Recognition of a Tox-MPTase4 domain by a nanobody

A tryptophan, the only one in the site, sat beside a lysine on a largely helical face of the target, a Tox-MPTase4 domain-containing protein from Flavobacteriaceae. All structures here were computed, and every effect on binding is a prediction drawn from them rather than a measurement.

Target sequence: MIKNSTELIAFHEMSHVKHFEEVGEVVYKNLKDLDKEMYVWKQILNNRSKWTKVELNDALKSINRLRVKKYDLEPIKIK

Starting nanobody: QVQLQESGGGLVQAGGSLRLSCAVSGISVSKLSVYWYRQAPGKQRELVAIILILGDTLYADSAKGRFTISRDNTKNTVYLQMDNLKPEDTAVYYCNAQGPIEDYWGQGTQVTVSS

Structure prediction before any mutation:
């Protein structure tokens, strides 16, 4: 594993908090892990200038593992 | 290029019904999660309903039991059926479609519910 930065981990958790605040408790509690992690992915991508290529690729691999392995969805590709 | 166009708004008496449409062009709607939001004058924009990529539907408390979100992949359109409308449902309604790397918004459609 490439060592994750403390900043990326904190950002990931704060993105979950932001998501909860945006959609409210009732909706948030009924979201699947896919939907919660997709929101975090979008936050990471939208703030990509904060991350190294390695960090961004690790986040991409993480969301794609969930999408492909658990939900049989196409992997996300970025350039 | 992806475009979202809301339609179906208008003036309706309390207790009435409207069906809003969010027509999507440029991408298959089956690849998107679609959110309906609304914003009344002087209020913050609020979530109304969601249809997720896998087809699950979720509703804010204000919509539960009265509104139904659905998706028609052959017409590439998401609908919000609004029944038993109340004056407090008066707002501009927006669809928001979220792709894996994109975030698309429509221009909104006005719903006005008279008492």
């Amino acid at each position: 594993m490439i060592k994750n930065s403390t900043e990326l981990i904190a950002f990931h958790e704060m993105s979950h908090v932001k998501h909860f605040e945006e959609v409210g408790e009732v909706v948030y509690k009924n979201l699947k892990d896919l939907d919660k992690e997709m929101y975090v992915w979008k936050q990471i991508l939208n703030n990509r200038s904060k991350w190294t290529k390695v960090e961004l690729n690790d986040a991409l691999k993480s969301i794609n593992r969930l999408r492909v392995k658990k939900y049989d969805l196409e992997p996300i590709k970025i350039k | 290029q992806v475009q979202l166009q809301e339609s179906g708004g208008g003036l309706v008496q309390a207790g009435g019904s409207l069906r809003l449409s969010c027509a999507v062009s440029g991408i298959s709607v089956s690849k998107l999660s679609v959110y309906w939001y609304r914003q009344a004058p002087g209020k913050q924009r609020e979530l109304v309903a969601i249809i997720l990529i896998l087809g699950d539907t979720l509703y804010a408390d204000s919509a539960k039991g009265r509104f139904t979100i659905s998706r028609d992949n052959t017409k590439n359109t998401v609908y919000l059926q609004m029944d038993n409308l109340k004056p407090e449902d008066t707002a501009v309604y927006y669809c928001n479609a979220q792709g894996p790397i994109e975030d698309y918004w429509g221009q909104g459609t006005q719903v006005t519910v008279s008492s």

Numbering runs sequentially along each chain, without an antibody scheme. At the start, the nanobody's framework L47 rested on target V23 and V27, its CDR2 loop lay around target L31, and CDR3 hydrogen-bonded to target W41 and K42. Each trial mutated the parent, meaning the best nanobody so far.

Trial 1 combined D56L and L58Y in CDR2 with D103I in CDR3. D56 had formed a salt bridge with target K32, L58 had leaned on target N30 and L31, and D103 had grazed target K42. The variant greatly underperformed in silico. It had no reliable pose, so the loss of the charge pair was only a possible cause.

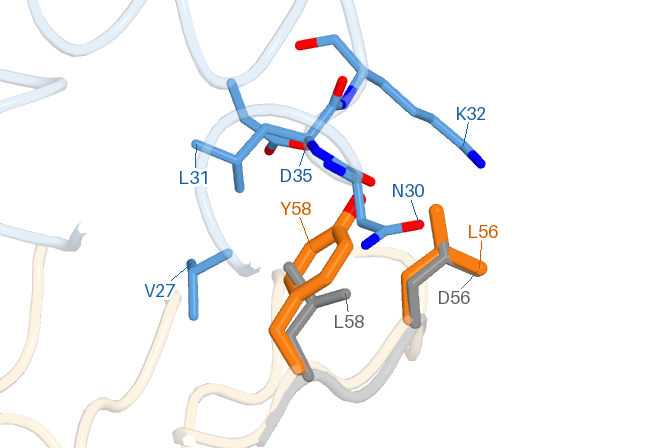
L58Y and D56L overlaid on the parent's pose near target V27, N30, L31, K32 and D35, with old side chains gray, new ones orange and target residues blue. Each close-up shows one of several predicted models, with close polar atoms joined by dashes; only those that persist from model to model count as bonds in the text.

Trial 2 made L52I, L58Y and Y59F in CDR2, where L52 had met target L31 and D35, L58 target N30 and L31, and Y59, faintly, target V27. These mutations were expected to reduce affinity. The binding geometry was uncertain, though tyrosine may have been too bulky at position 58.

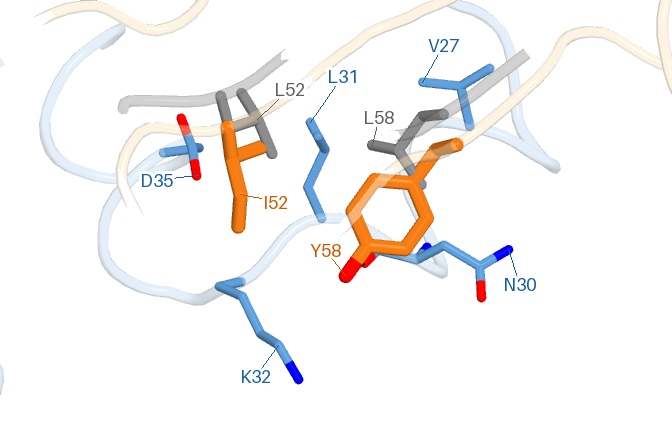
L58Y and L52I beside target V27, N30, L31, K32 and D35.

Trial 3 altered CDR3 with P100I, E102W and D103E. P100 had touched target I76 and made a backbone hydrogen bond to target W41, while E102 made another to target K42, which D103 skimmed. Predicted affinity fell sharply. No dependable pose emerged, and replacing the rigid proline may have loosened the loop.

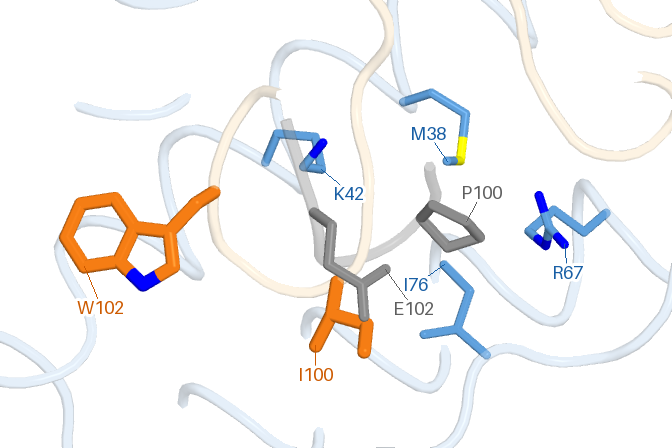
P100I and E102W overlaid on the parent's pose, with target M38, K42, R67 and I76.

Trial 4 introduced I53L, Y59P and E102D. I53 and Y59 had brushed target L73 and V27 respectively, and E102 had a backbone bond to target K42. This design fell far below the parent in silico. It could not be placed with confidence, perhaps because proline distorted the strand at position 59.

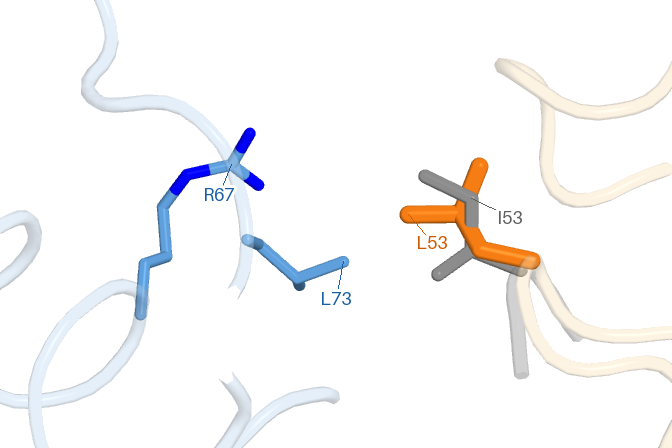
I53L overlaid on the parent's pose near target R67 and L73.

Trial 5 paired S33I in CDR1 with I53L. S33 had lacked a steady partner, and I53 had only just reached target L73. A large reduction in affinity was expected. With no trustworthy pose, contacts offered no explanation.

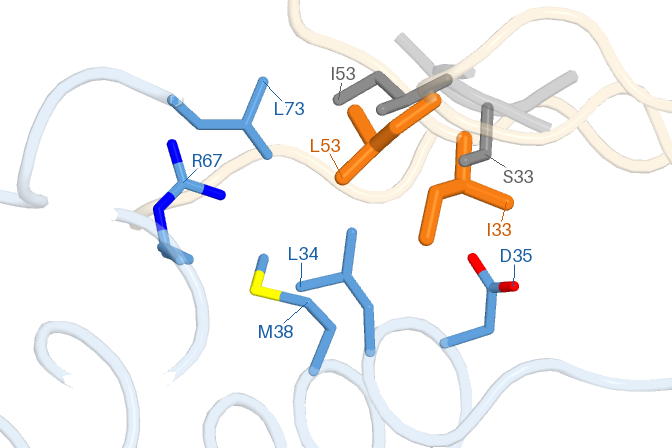
I53L and S33I with target L34, D35, M38, R67 and L73.

Trial 6 made L54R, D56S and Y59N in CDR2. L54 had lain against target Y71, D56 had paired with target K32, and Y59 had grazed target V27. The variant underperformed in silico. R54 merely skimmed target Y71 and L73, S56 found no lasting partner, and N59 stayed marginal, suggesting that a hydrophobic contact and a salt bridge were lost without compensation.

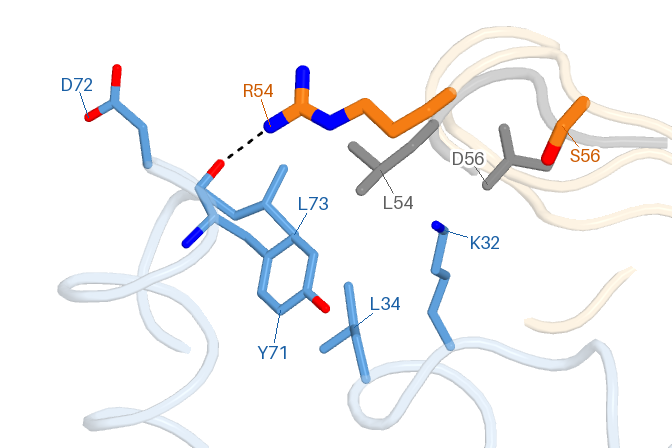
L54R and D56S with target K32, L34, Y71, D72 and L73.

Trial 7 joined L52G to I53L. L52 had rested on target L31 and D35, while I53 had brushed target L73. The pair was expected to enhance affinity greatly, and this design became the parent. G52 kept little contact, but L53 settled against target L34 and M38 and made a backbone hydrogen bond to target D35. Binder Y35 gained a hydrogen bond to target H19. Binder D56 traded its salt bridge for simple packing on target K32 and neared the like charge of target D35. Since I53L had appeared in two poorer designs, the small, flexible glycine probably let the loop bring leucine onto this hydrophobic patch, although neither mutation was tested alone.

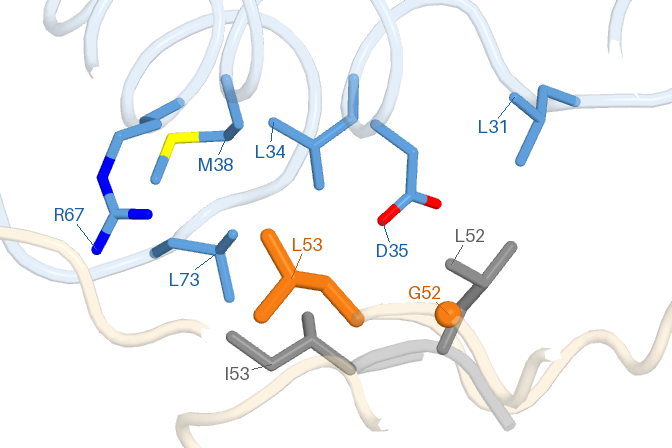
I53L and L52G with target L31, L34, D35, M38 and L73.

Trial 8 introduced L53K, L58I and Y59E. L53 had occupied the target's L34 and M38 patch, L58 had spanned target V27, N30 and L31, and Y59 had skimmed target V27. The result heavily underperformed the new parent in silico. Its pose was unresolved, but a charged lysine would plausibly suit that nonpolar patch poorly.

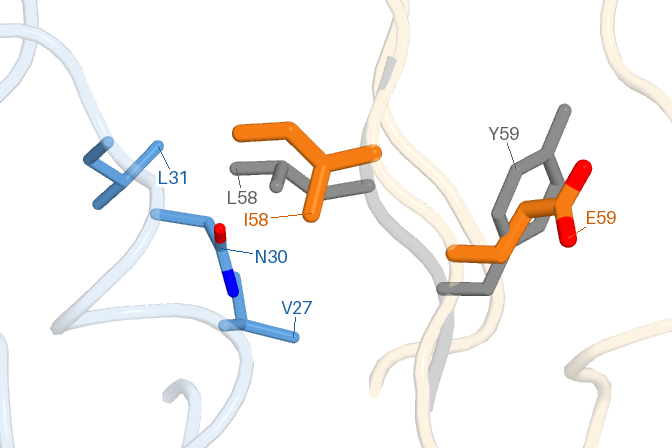
L58I and Y59E near target V27, N30 and L31.

Trial 9 combined I50E and L58F in CDR2. I50 had lightly touched target V23, V27 and L31, and L58 had covered target V27, N30 and L31. Modelled affinity dropped steeply. No reliable complex formed, and either a carboxylate among hydrophobic residues or a ring at position 58 could have been responsible.

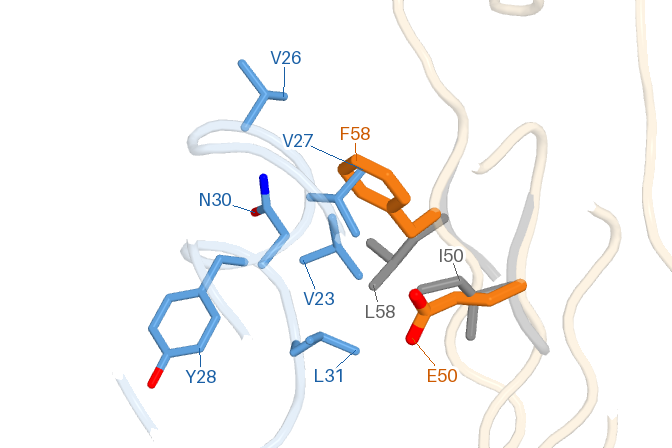
L58F and I50E overlaid on the parent's pose near target V23, V27, N30 and L31.

Trial 10 made Y35W, Y59V and D103K. Y35 in CDR1 had hydrogen-bonded to target H19, Y59 had grazed target V27, and D103 by now had a salt bridge with target K42. The set was expected to reduce affinity. W35 lay against target E22, V23 and Y39, V59 remained peripheral, K103 touched target K42, and binder D61 reached target V26. The added packing apparently did not repay the loss of both polar interactions.

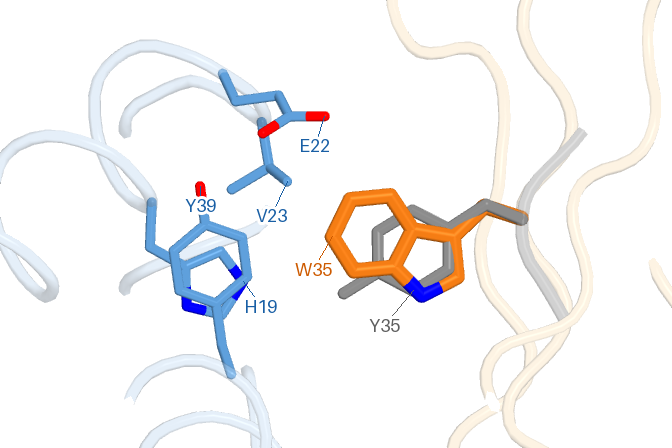
Y35W among target H19, E22, V23 and Y39.

Trial 11 changed CDR3 through I101L, E102R and D103Y. I101 had contacted target L45 and I78, while E102 and D103 had held target K42 by a backbone bond and a salt bridge. The variant outperformed the parent in silico and replaced it. L101 retained target L45, R102 only brushed target K42, and Y103 lay along that lysine while hydrogen-bonding to target Q43. The tyrosine's contacts may have outweighed the losses, but its contribution was not isolated.

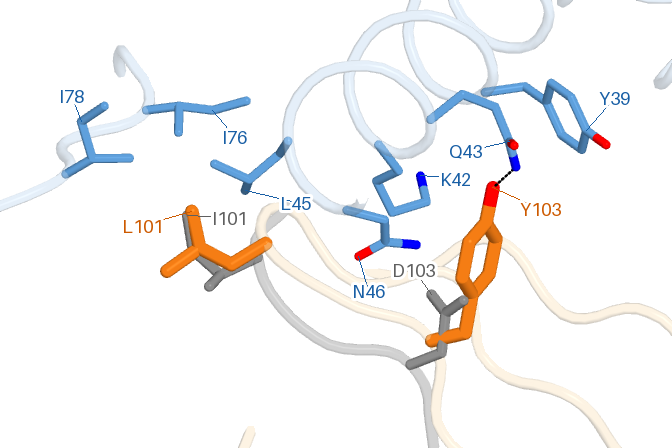
I101L and D103Y with target K42, Q43, L45, I76 and I78.

Trial 12 paired S33I with Q98L in CDR3. S33 had skimmed target D35, and Q98 had leaned on target K42. Predicted affinity declined. I33 met target D35 and M38, and L98 met target M38 and K42, but binder Y35, G99 and Y103 lost their hydrogen bonds to target H19, K42 and Q43. The new packing may have nudged the nanobody out of register.

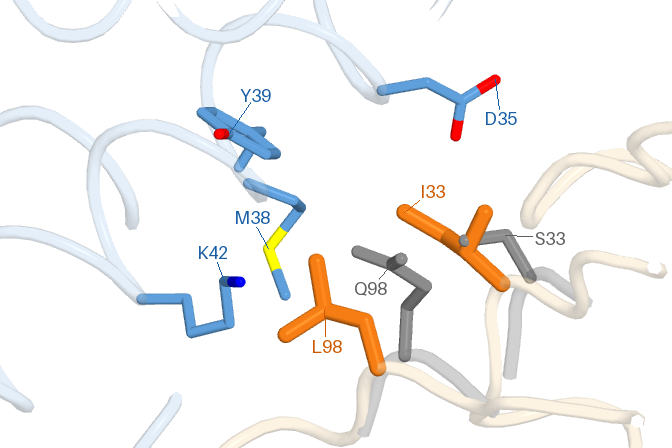
S33I and Q98L with target D35, M38, Y39 and K42.

Trial 13 brought together L58V, Q98L and Y103E. L58 had covered target V27, N30 and L31, Q98 and Y103 had both touched target K42, and Y103 had bonded to target Q43. The combination was expected to enhance affinity and was carried forward. V58 kept target V27 and N30, and L98 lay against target Y39 and K42. E103 packed along target K42, formed a salt bridge with it and hydrogen-bonded to target N46. These gains seemingly offset the loss of binder G99's backbone bond and L101's packing. The result also suggested that Q98L depended on its company, and that S33I may have been the liability in trial 12.

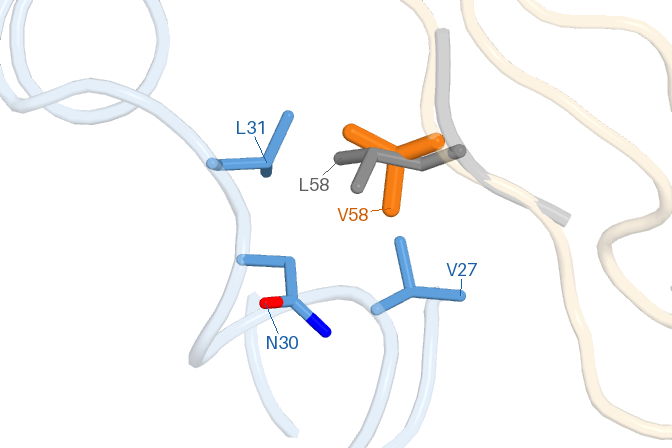
L58V beside target V27, N30 and L31.

Trial 14 made L53S, V58L and E103D. L53 had rested on target L34 and M38, V58 on target V27 and N30, and E103 had engaged target K42 and N46. In silico, the design underperformed by a wide margin. S53 hydrogen-bonded to target D35 but left the hydrophobic patch, and D103 kept only its salt bridge. Binder L58 and L101 regained contacts while I50 and L98 lost some. Removing the leucine at 53 was probably a major cost.

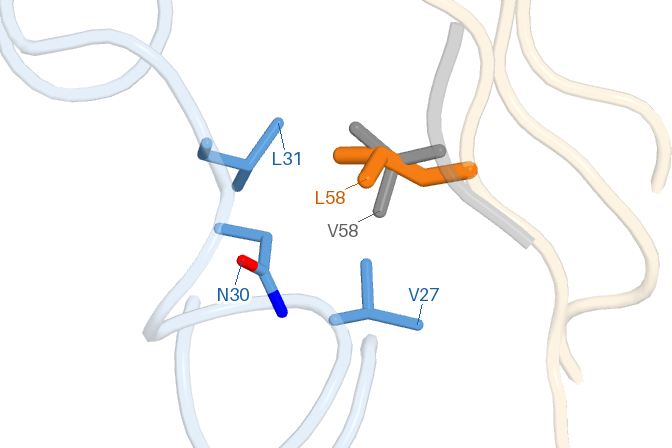
V58L beside target V27, N30 and L31.

Trial 15 combined V58L, R102E and E103D. V58 had met target V27 and N30, R102 had grazed target L45, and E103 had linked target K42 and N46. A reduction in affinity was expected. L58 added target L31 and binder L101 regained target L45, but E102 had no steady partner, and D103 held target K42 without reaching N46. Aspartate may simply have been too short. The milder loss than in trial 14 further implicated L53S there.

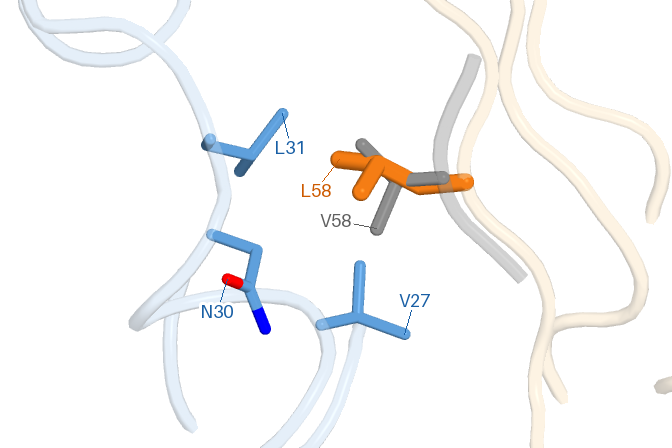
V58L with target V27, N30 and L31.

Trial 16 introduced L53V, G99L and P100L. L53 had covered target L34 and M38, G99 had brushed target M38, and P100 had engaged target W41 and I76. The variant severely underperformed in silico. Its placement was uncertain, though a shorter side chain at 53 or the loss of CDR3's loop-shaping glycine and proline could have spoiled the fit.

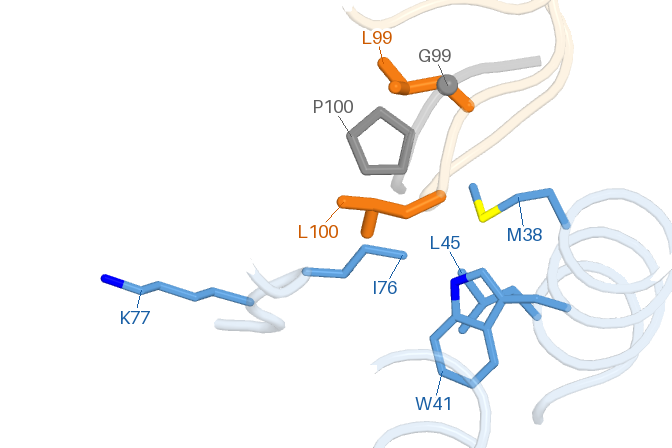
P100L and G99L with target M38, W41, L45, I76 and K77.

Trial 17 made S33R, L98P and L101E. L98 had lain against target Y39 and K42, while S33 had lightly touched target D35, and L101 target L45, I76 and K77. These mutations were expected to reduce affinity greatly. No credible pose was found, leaving crowding at 33 and backbone strain at 98 as conjectures.

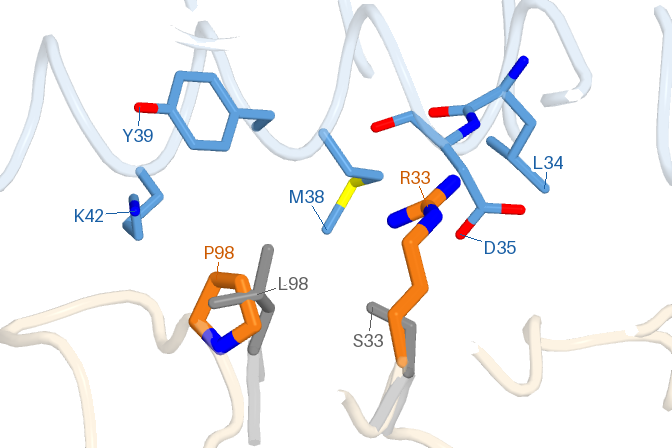
S33R and L98P overlaid on the parent's pose near target L34, D35, M38, Y39 and K42.

Trial 18 combined Y35F, L53S and D56E. Y35 had bonded to target H19 and touched target V23, L53 had sat on target L34 and M38, and D56 had lain against target K32 near target D35. Computed affinity was much reduced. The pose was unreliable, but losing both the tyrosine hydroxyl and the leucine's nonpolar surface was a likely cause.

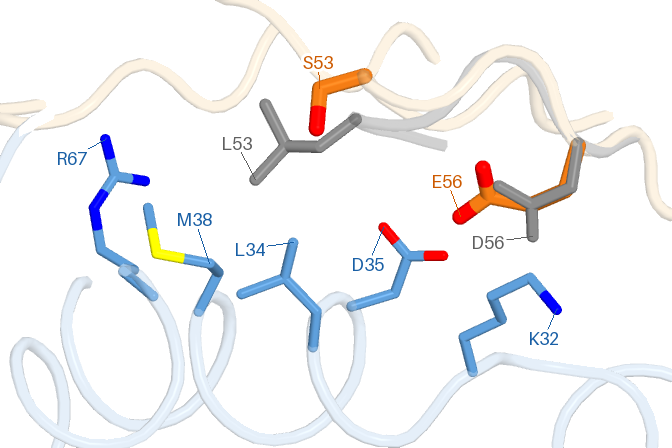
L53S and D56E with target K32, L34, D35, M38 and R67.

Trial 19 introduced I50Y, D56Q and L101S. I50 had rested on target V27 and L31, D56 on target K32 near target D35, and L101 had skimmed target L45, I76 and K77. The variant strongly underperformed in silico. Y50 and Q56 both hydrogen-bonded to target D35, Q56 also bonded to the backbone of target N30, and S101 stayed marginal. However, binder L53 lost target M38 and its backbone bond, and binder L54 lost target K32. The new bonds apparently came at the price of displacing CDR2.

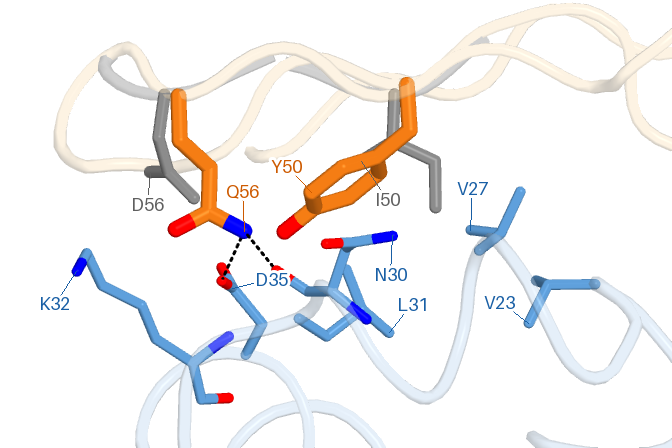
I50Y and D56Q with target V27, N30, L31, K32 and D35.

The best design came from trial 13 and carried L52G, I53L, L58V, Q98L, I101L, E102R and D103E relative to the start. It far outperformed the starting nanobody in silico, with a confidently modelled interface.

Final nanobody: QVQLQESGGGLVQAGGSLRLSCAVSGISVSKLSVYWYRQAPGKQRELVAIIGLLGDTVYADSAKGRFTISRDNTKNTVYLQMDNLKPEDTAVYYCNALGPLREYWGQGTQVTVSS

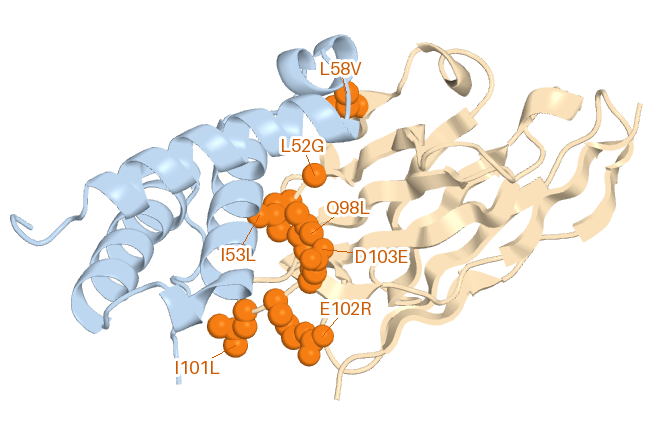
The final complex, with the target pale blue, the binder pale orange and side chains that differ from the start as orange spheres.

For this target, the predictions favored a leucine at binder position 53, preceded by glycine, to cover target L34 and M38. Aliphatic residues at binder 47, 50 and 58 suited the surface from target V23 to L31, and binder L54 suited target Y71. The favored polar anchors were a tyrosine at 35 for target H19, a backbone bond from proline 100 to target W41, and a glutamate at 103 long enough to reach both target K42 and N46, with binder L98 packed alongside that lysine.

The predictions disfavored designs with polar residues at binder 53, charges at 50 or 54, aromatic rings at 50 or 58, bulk at 33, or replacements of binder Y35 and P100, although all of these came with other mutations. Extra contacts generally did not help when they unseated CDR2 or cost the hydrogen bond to target H19.